The binder covers a mostly helical surface of an Hpt domain-containing protein from Holdemania filiformis, where a hydrophobic patch lies within a largely basic rim. All structures and outcomes here are computed rather than measured, so read every change in binding as a prediction.

Target sequence: MTVEQCYKQLGGDYADIIRRMRTDERVIKFLGMLLRDDSFCQLKTALENEDYETAFRASHTLKGVLLNLSLTSQARVISELTEVLRARQANEQIGPLFDQAEMAYRQLTAVIEDLLGKKEQS

Starting minibinder, 83 residues: SEETLELLDEAEDAIQEGLKTGDAKLVAKSARAYLKLALKSPLANFYFGLAKLMARTAKNPKLRKKLKAIVKKYEKKLKKQQQ

This is the structural model for those sequences.
């Protein structure tokens, strides 16, 4: 899988990220850092604990990272949850929106892991 | 510009070596390079974002704290430039 194919599968903007980073190699390094980012885990744990302040901050952080890397479709999904969490209180939309965000995040990590060759030895 | 590309190359070389060896000084050097680019570039938010991601994903807790402090310093500098 190429970086361009990775972005196409995720609905990202490859032209935008390559314009800013210049090389696929640099994009690959920061996609690897995205896999180590704990914002999604923090979001999930915060919601389990009904800590809506932490949940909002974690979702907002994750949205910012995704936009910074031009993963625009992924960012759109998390943005919907982020806007509901902005009130920092319980809301019946949080559950369904989190389920959508979790599904999108699982796709994100699976596609990036395939790009990075995590299943193969060098 | 050519200077911008050179700074990008320096940042990448330092982070690659720092991540391989666990050398906190090399990772911090790379983060500072991205933050210097943020102060000089119309892509300020982009380069700050890269440095923030580096800070959040550093495996060593002491390095992570150091990187977050560095990012905060440069964020203040950028805000002063915008006044």

The binder's third helix lays Phe46, Leu50, Leu53 and Met54 across the patch, which includes target Met21, Phe30, Met33 and Val65. Its first helix meets the rim, with Asp9 and Glu12 forming salt bridges to target Arg26. Each mutant is built on and compared with the reference, the best design so far.

## Mutant 1: p.Leu50Gln

Under p.Leu50Gln, predicted affinity for the target drops sharply. Binder Leu50 rests against target Met21 and Phe30, whereas the mutant has no reliable bound pose. In this setting, a polar amide may fail to repay the cost of shedding water.

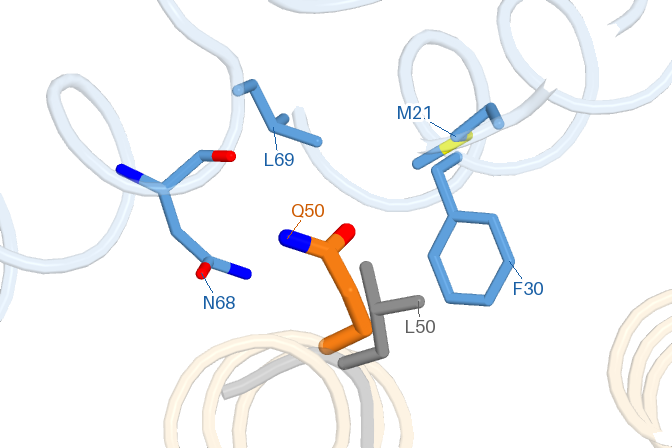
Binder p.Leu50Gln, overlaid on the earlier pose near target Met21 and Phe30, with the old side chain gray, the new one orange and target residues blue. Dashes in these pictures mark polar contacts in a single prediction; the description keeps to bonds found in a majority of the models.

## Mutant 2: p.Arg56Lys

For target binding, p.Arg56Lys is predicted to be unfavorable. Binder Arg56 pairs with target Asp37 and leans on Thr61. Lysine keeps both and adds a salt bridge to target Asp38 and a hydrogen bond to Ser39, so the contacts do not explain the decline.

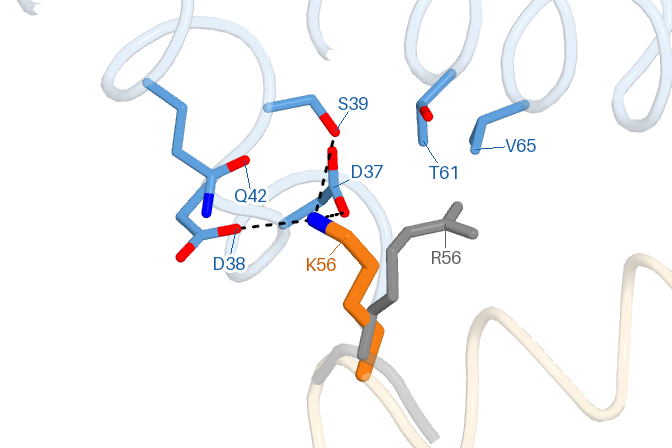
Binder p.Arg56Lys beside target Asp37, Asp38, Ser39 and Thr61.

## Mutant 3: p.Tyr47Phe

The p.Tyr47Phe mutant underperforms the reference in modelled binding. Tyr47, on the binder's third helix, only grazes target Arg20, and phenylalanine makes no lasting contact. Binder Gln16 also loses its hydrogen bond to target Lys29, suggesting that removing the hydroxyl acts indirectly.

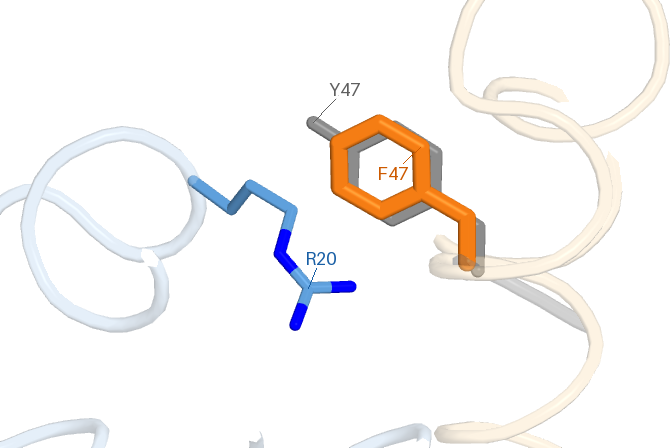
Binder p.Tyr47Phe near target Arg20.

## Mutant 4: p.Phe46Asp

Under p.Phe46Asp, computed affinity falls steeply. Binder Phe46 nestles against target Ile17, Arg20 and Met21, but the mutant cannot be placed with confidence. Although aspartate could pair with arginine, it probably cannot replace the ring's broad nonpolar surface.

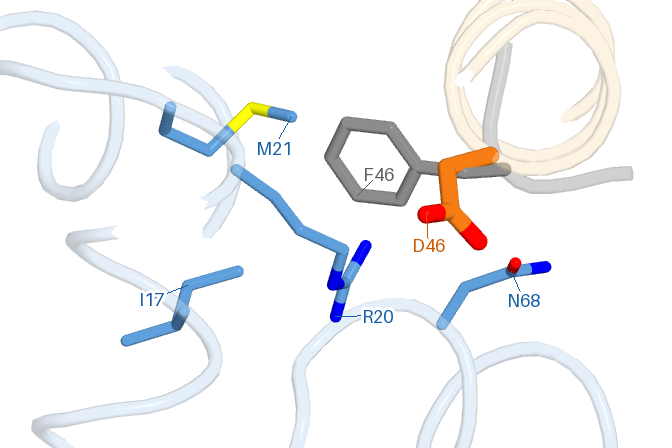
Binder p.Phe46Asp among target Ile17, Arg20 and Met21.

## Mutant 5: p.Leu43Tyr and p.Leu50Thr

Together, p.Leu43Tyr and p.Leu50Thr are predicted to be strongly unfavorable. Leu43, in a binder loop, lies against target Arg20, while binder Leu50 covers target Met21 and Phe30. No dependable pose remains. Either the bulkier tyrosine or the shorter, polar threonine could be responsible.

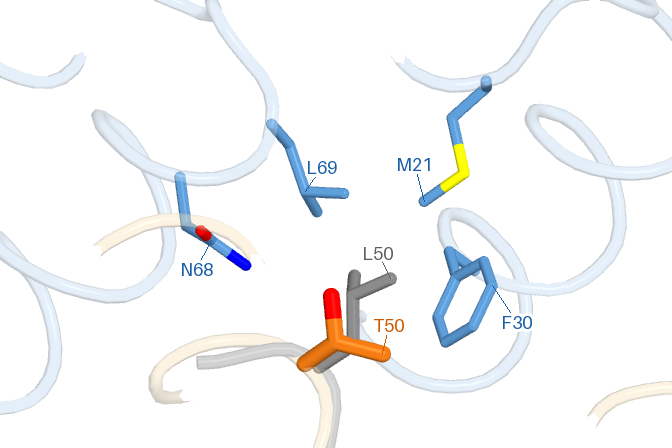
Binder p.Leu50Thr facing target Met21 and Phe30.

## Mutant 6: p.Asp9Glu and p.Leu53Ile

The mutant carrying p.Asp9Glu and p.Leu53Ile falls far short of the reference in predicted binding. Binder Asp9 normally pairs with target Arg26, and binder Leu53 meets target Met33 and Val65; now the pose is uncertain. Both substitutions preserve chemical character, which points to reach or branching, though neither is isolated.

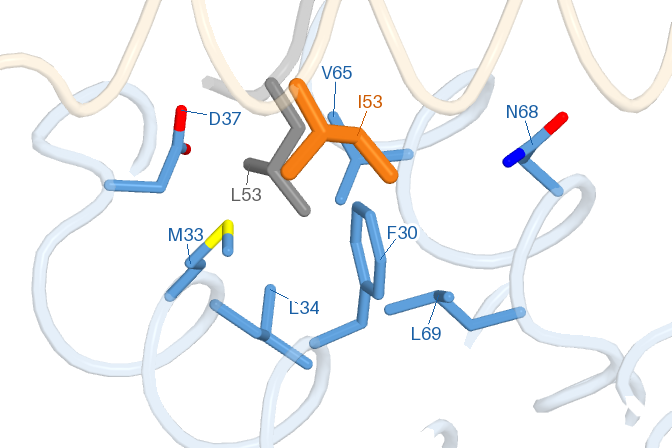
Binder p.Leu53Ile near target Met33, Leu34 and Val65.

## Mutant 7: p.Leu8Lys

Under p.Leu8Lys, predicted affinity rises sharply. Leu8, on the binder's first helix, only brushes target Arg26, and lysine has no stable partner, so the benefit is probably indirect. Binder Leu19 gains packing against target Arg26 and Phe30, while binder Lys59 approaches the like-charged target Arg36. Binder Ile15 leaves target Met33, and binder Gln16 loses its hydrogen bond to target Lys29. This mutant becomes the reference.

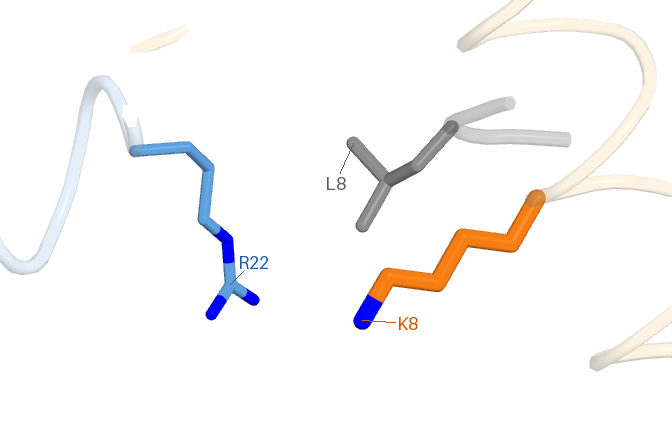
Binder p.Leu8Lys near target Arg22, with the old binder overlaid on the new pose.

## Mutant 8: p.Gly49Gln

For target binding, p.Gly49Gln is computed to be highly unfavorable. Gly49, on the binder's third helix, sits just within reach of target Asn68, and glutamine leaves no convincing pose. There may be too little room for a long side chain.

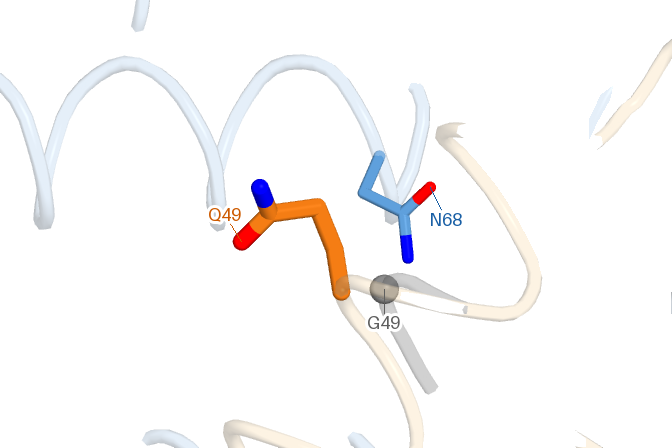
Binder p.Gly49Gln opposite target Asn68.

## Mutant 9: p.Phe46Gly and p.Leu53Phe

The mutant with p.Phe46Gly and p.Leu53Phe greatly underperforms the reference in modelled binding. Glycine removes the ring lying on target Ile17, Arg20 and Met21, while phenylalanine adds bulk where leucine meets target Met33 and Val65. No trustworthy pose emerges, perhaps because of a cavity, crowding or both.

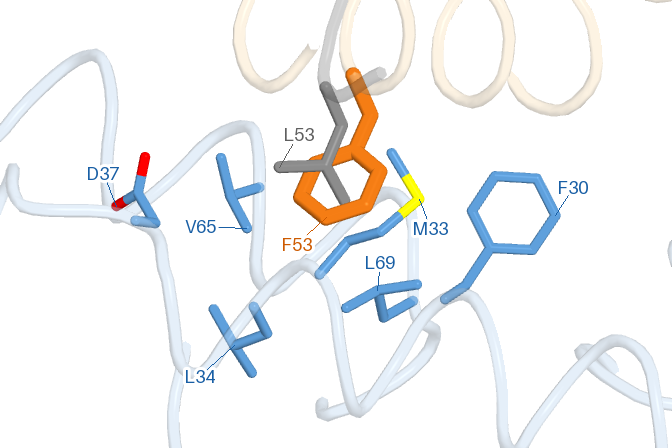
Binder p.Leu53Phe near target Phe30, Met33 and Val65.

## Mutant 10: p.Phe46Trp

Under p.Phe46Trp, expected affinity goes far down. Tryptophan retains target Arg20 and Met21 and adds packing and hydrogen bonding with Asn68, but loses Ile17. Binder Leu43 also comes off target Arg20. The fit of the smaller ring seems to matter more than the added bonds.

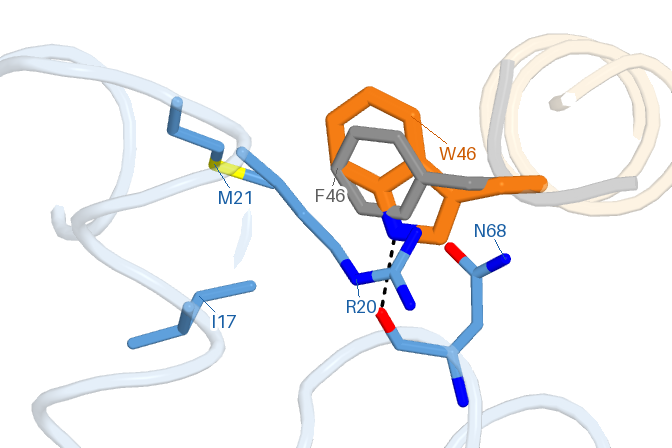
Binder p.Phe46Trp among target Ile17, Arg20, Met21 and Asn68.

## Mutant 11: p.Tyr34Trp and p.Phe46Leu

The pairing of p.Tyr34Trp and p.Phe46Leu is predicted to be very unfavorable. On the binder's second helix, Trp34 loses tyrosine's contact with target Phe30. Binder Leu46 reaches target Arg20 and Asn68 but misses Ile17 and Met21. Elsewhere, binder Asp9 regains its salt bridge to target Arg26, while binder Leu19 leaves target Arg26 and Phe30. Poorer hydrophobic coverage is a plausible cause, arising from either substitution or both.

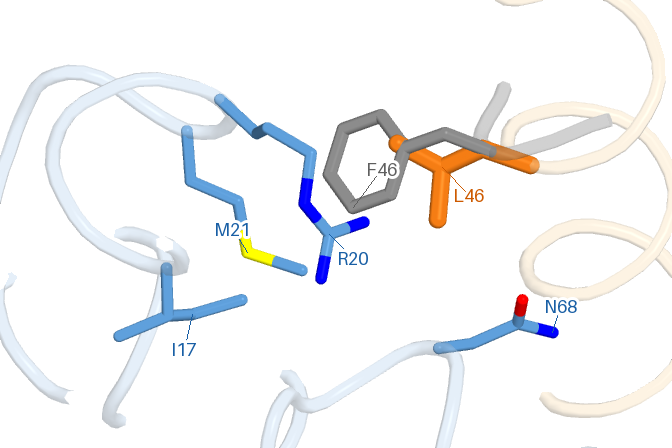
Binder p.Phe46Leu beside target Ile17, Arg20, Met21 and Asn68.

## Mutant 12: p.Leu19Gln

The p.Leu19Gln mutant trails far behind the reference in computed binding. Binder Leu19 lies on target Arg26 and Phe30, and its backbone hydrogen-bonds to target Lys29. Glutamine merely rests against that lysine, and the pose shifts, suggesting that leucine helps seat the first helix in this reference.

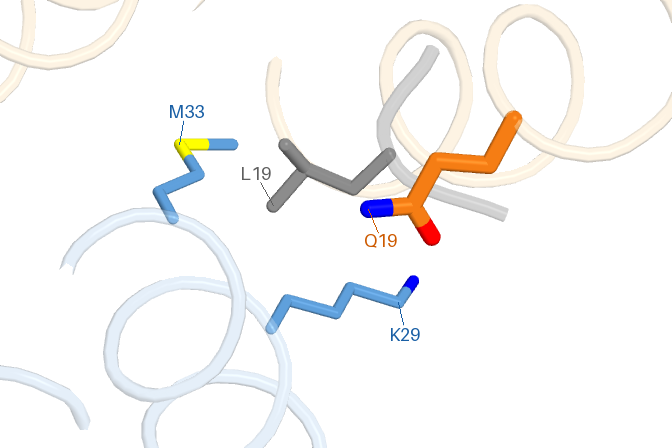
Binder p.Leu19Gln near target Lys29 and Met33, with the old binder overlaid on the new pose.

## Mutant 13: p.Gln16Met and p.Leu50Gln

Under p.Gln16Met and p.Leu50Gln, predicted affinity goes up. Where binder Gln16 only skims target Arg26, the flexible, nonpolar methionine spreads over target Lys29, Phe30 and Met33. Binder Gln50 keeps leucine's contacts with target Met21 and Phe30. Binder Asp9 gains salt bridges to target Arg22 and Arg26, while binder Leu19 and Tyr34 release target Phe30.

Recall that p.Leu50Gln alone fares very poorly in the starting design. Binder Met16, Lys8 or both may accommodate it, but their roles are not separated. Both new substitutions join p.Leu8Lys in the reference.

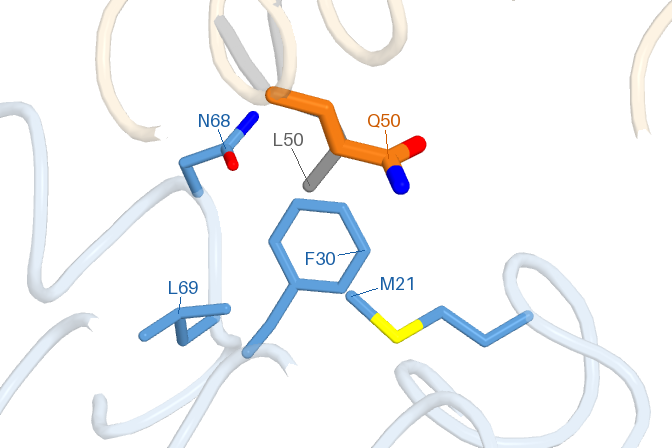
Binder p.Leu50Gln among target Met21, Phe30, Asn68 and Leu69.

## Mutant 14: p.Glu12Ile

For target binding, p.Glu12Ile is predicted to be favorable. Isoleucine gives up glutamate's salt bridge to target Arg26 but stays against Phe30, whose ring probably prefers a nonpolar neighbour. Binder Glu2 gains a salt bridge to target Arg22, and the backbone of binder Thr57 hydrogen-bonds to target Arg36. Binder Asp13 and Leu43 lose their respective holds on target Lys29 and Arg20. The substitution is carried forward.

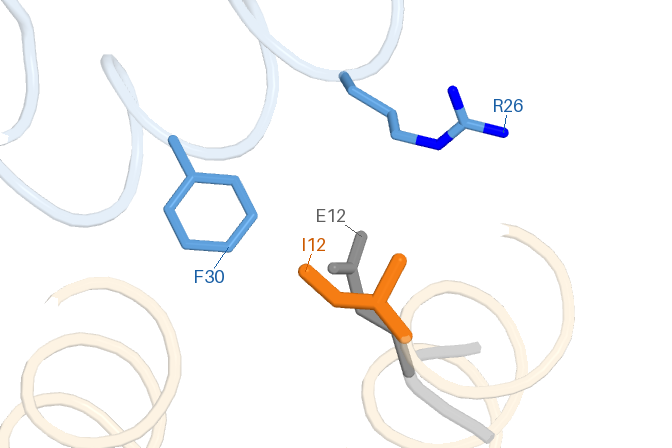
Binder p.Glu12Ile beside target Arg26 and Phe30.

## Mutant 15: p.Glu2Lys

The p.Glu2Lys mutant roughly parallels the reference in predicted binding. Binder Glu2 forms a salt bridge with target Arg22, whereas lysine finds no regular partner. An ion pair so near the chain's end may contribute little. The reference keeps glutamate.

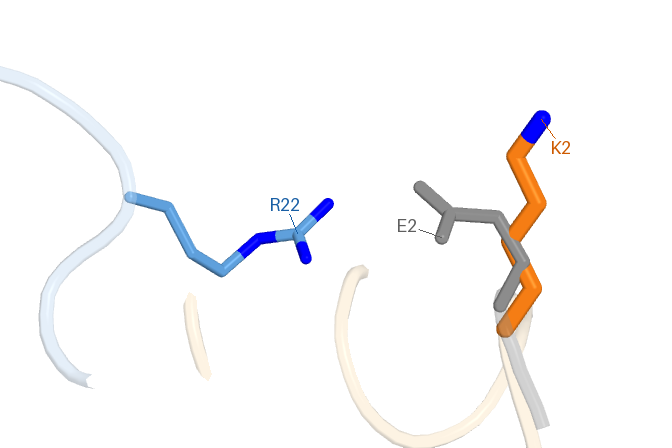
Binder p.Glu2Lys near target Arg22.

## Mutant 16: p.Leu43Glu

Under p.Leu43Glu, modelled affinity holds about steady. Binder Leu43 scarcely reaches target Arg20, while glutamate lies against it and pairs with target Arg19. The cost of partly dehydrating the charges may cancel their attraction. The reference keeps leucine.

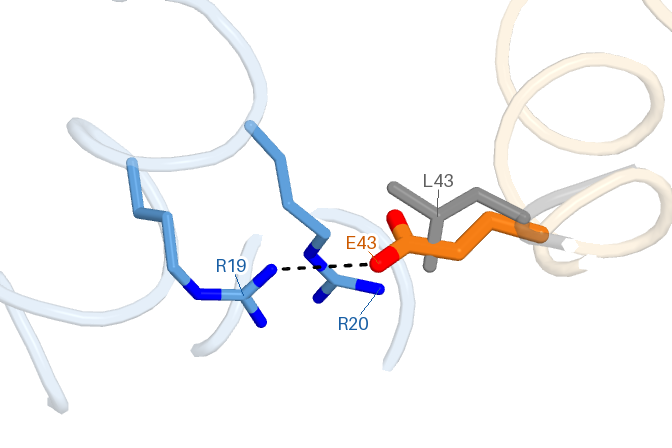
Binder p.Leu43Glu beside target Arg19 and Arg20.

## What the target wants

The best design is mutant 14, which carries p.Leu8Lys, p.Glu12Ile, p.Gln16Met and p.Leu50Gln. It is predicted to bind far better than the start, with a confidently modelled interface.

Final sequence: SEETLELKDEAIDAIMEGLKTGDAKLVAKSARAYLKLALKSPLANFYFGQAKLMARTAKNPKLRKKLKAIVKKYEKKLKKQQQ

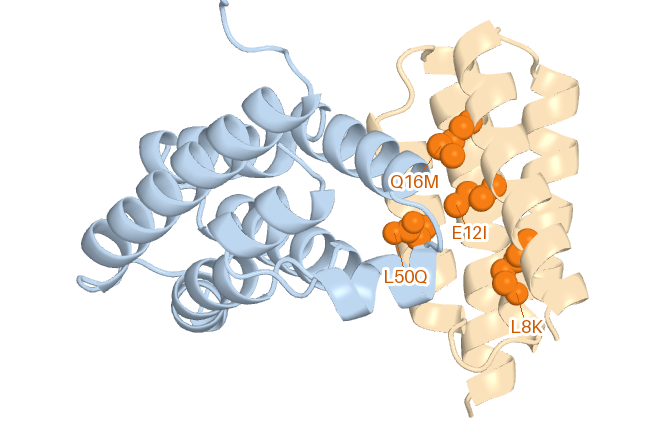
The final complex, with the target pale blue, the binder pale orange and side chains that differ from the start as orange spheres.

The predictions favor nonpolar cover over target Phe30 and Met33, supplied by binder Ile12, Met16, Leu53 and Met54. At binder position 46 they favor phenylalanine, the only residue tried there that is seen to reach target Ile17. Binder Gln50, which hydrogen-bonds to target Asn68 in the final model, is supported only alongside binder Lys8 and Met16. Lys8 itself is strongly favored despite lacking a steady contact.

At the rim, the favored design pairs binder Asp9 with target Arg22 and Arg26, and binder Asp13 with target Arg26. Opposite target Asp37, arginine is preferred to lysine at binder position 56. Salt bridges from binder positions 2 and 43 appear optional.

Within the binder, the predictions discourage replacing Phe46, removing the Tyr47 hydroxyl, or putting glutamine at position 19 or 49. Reshaping Leu53 also looks risky, although that evidence comes only from double mutants.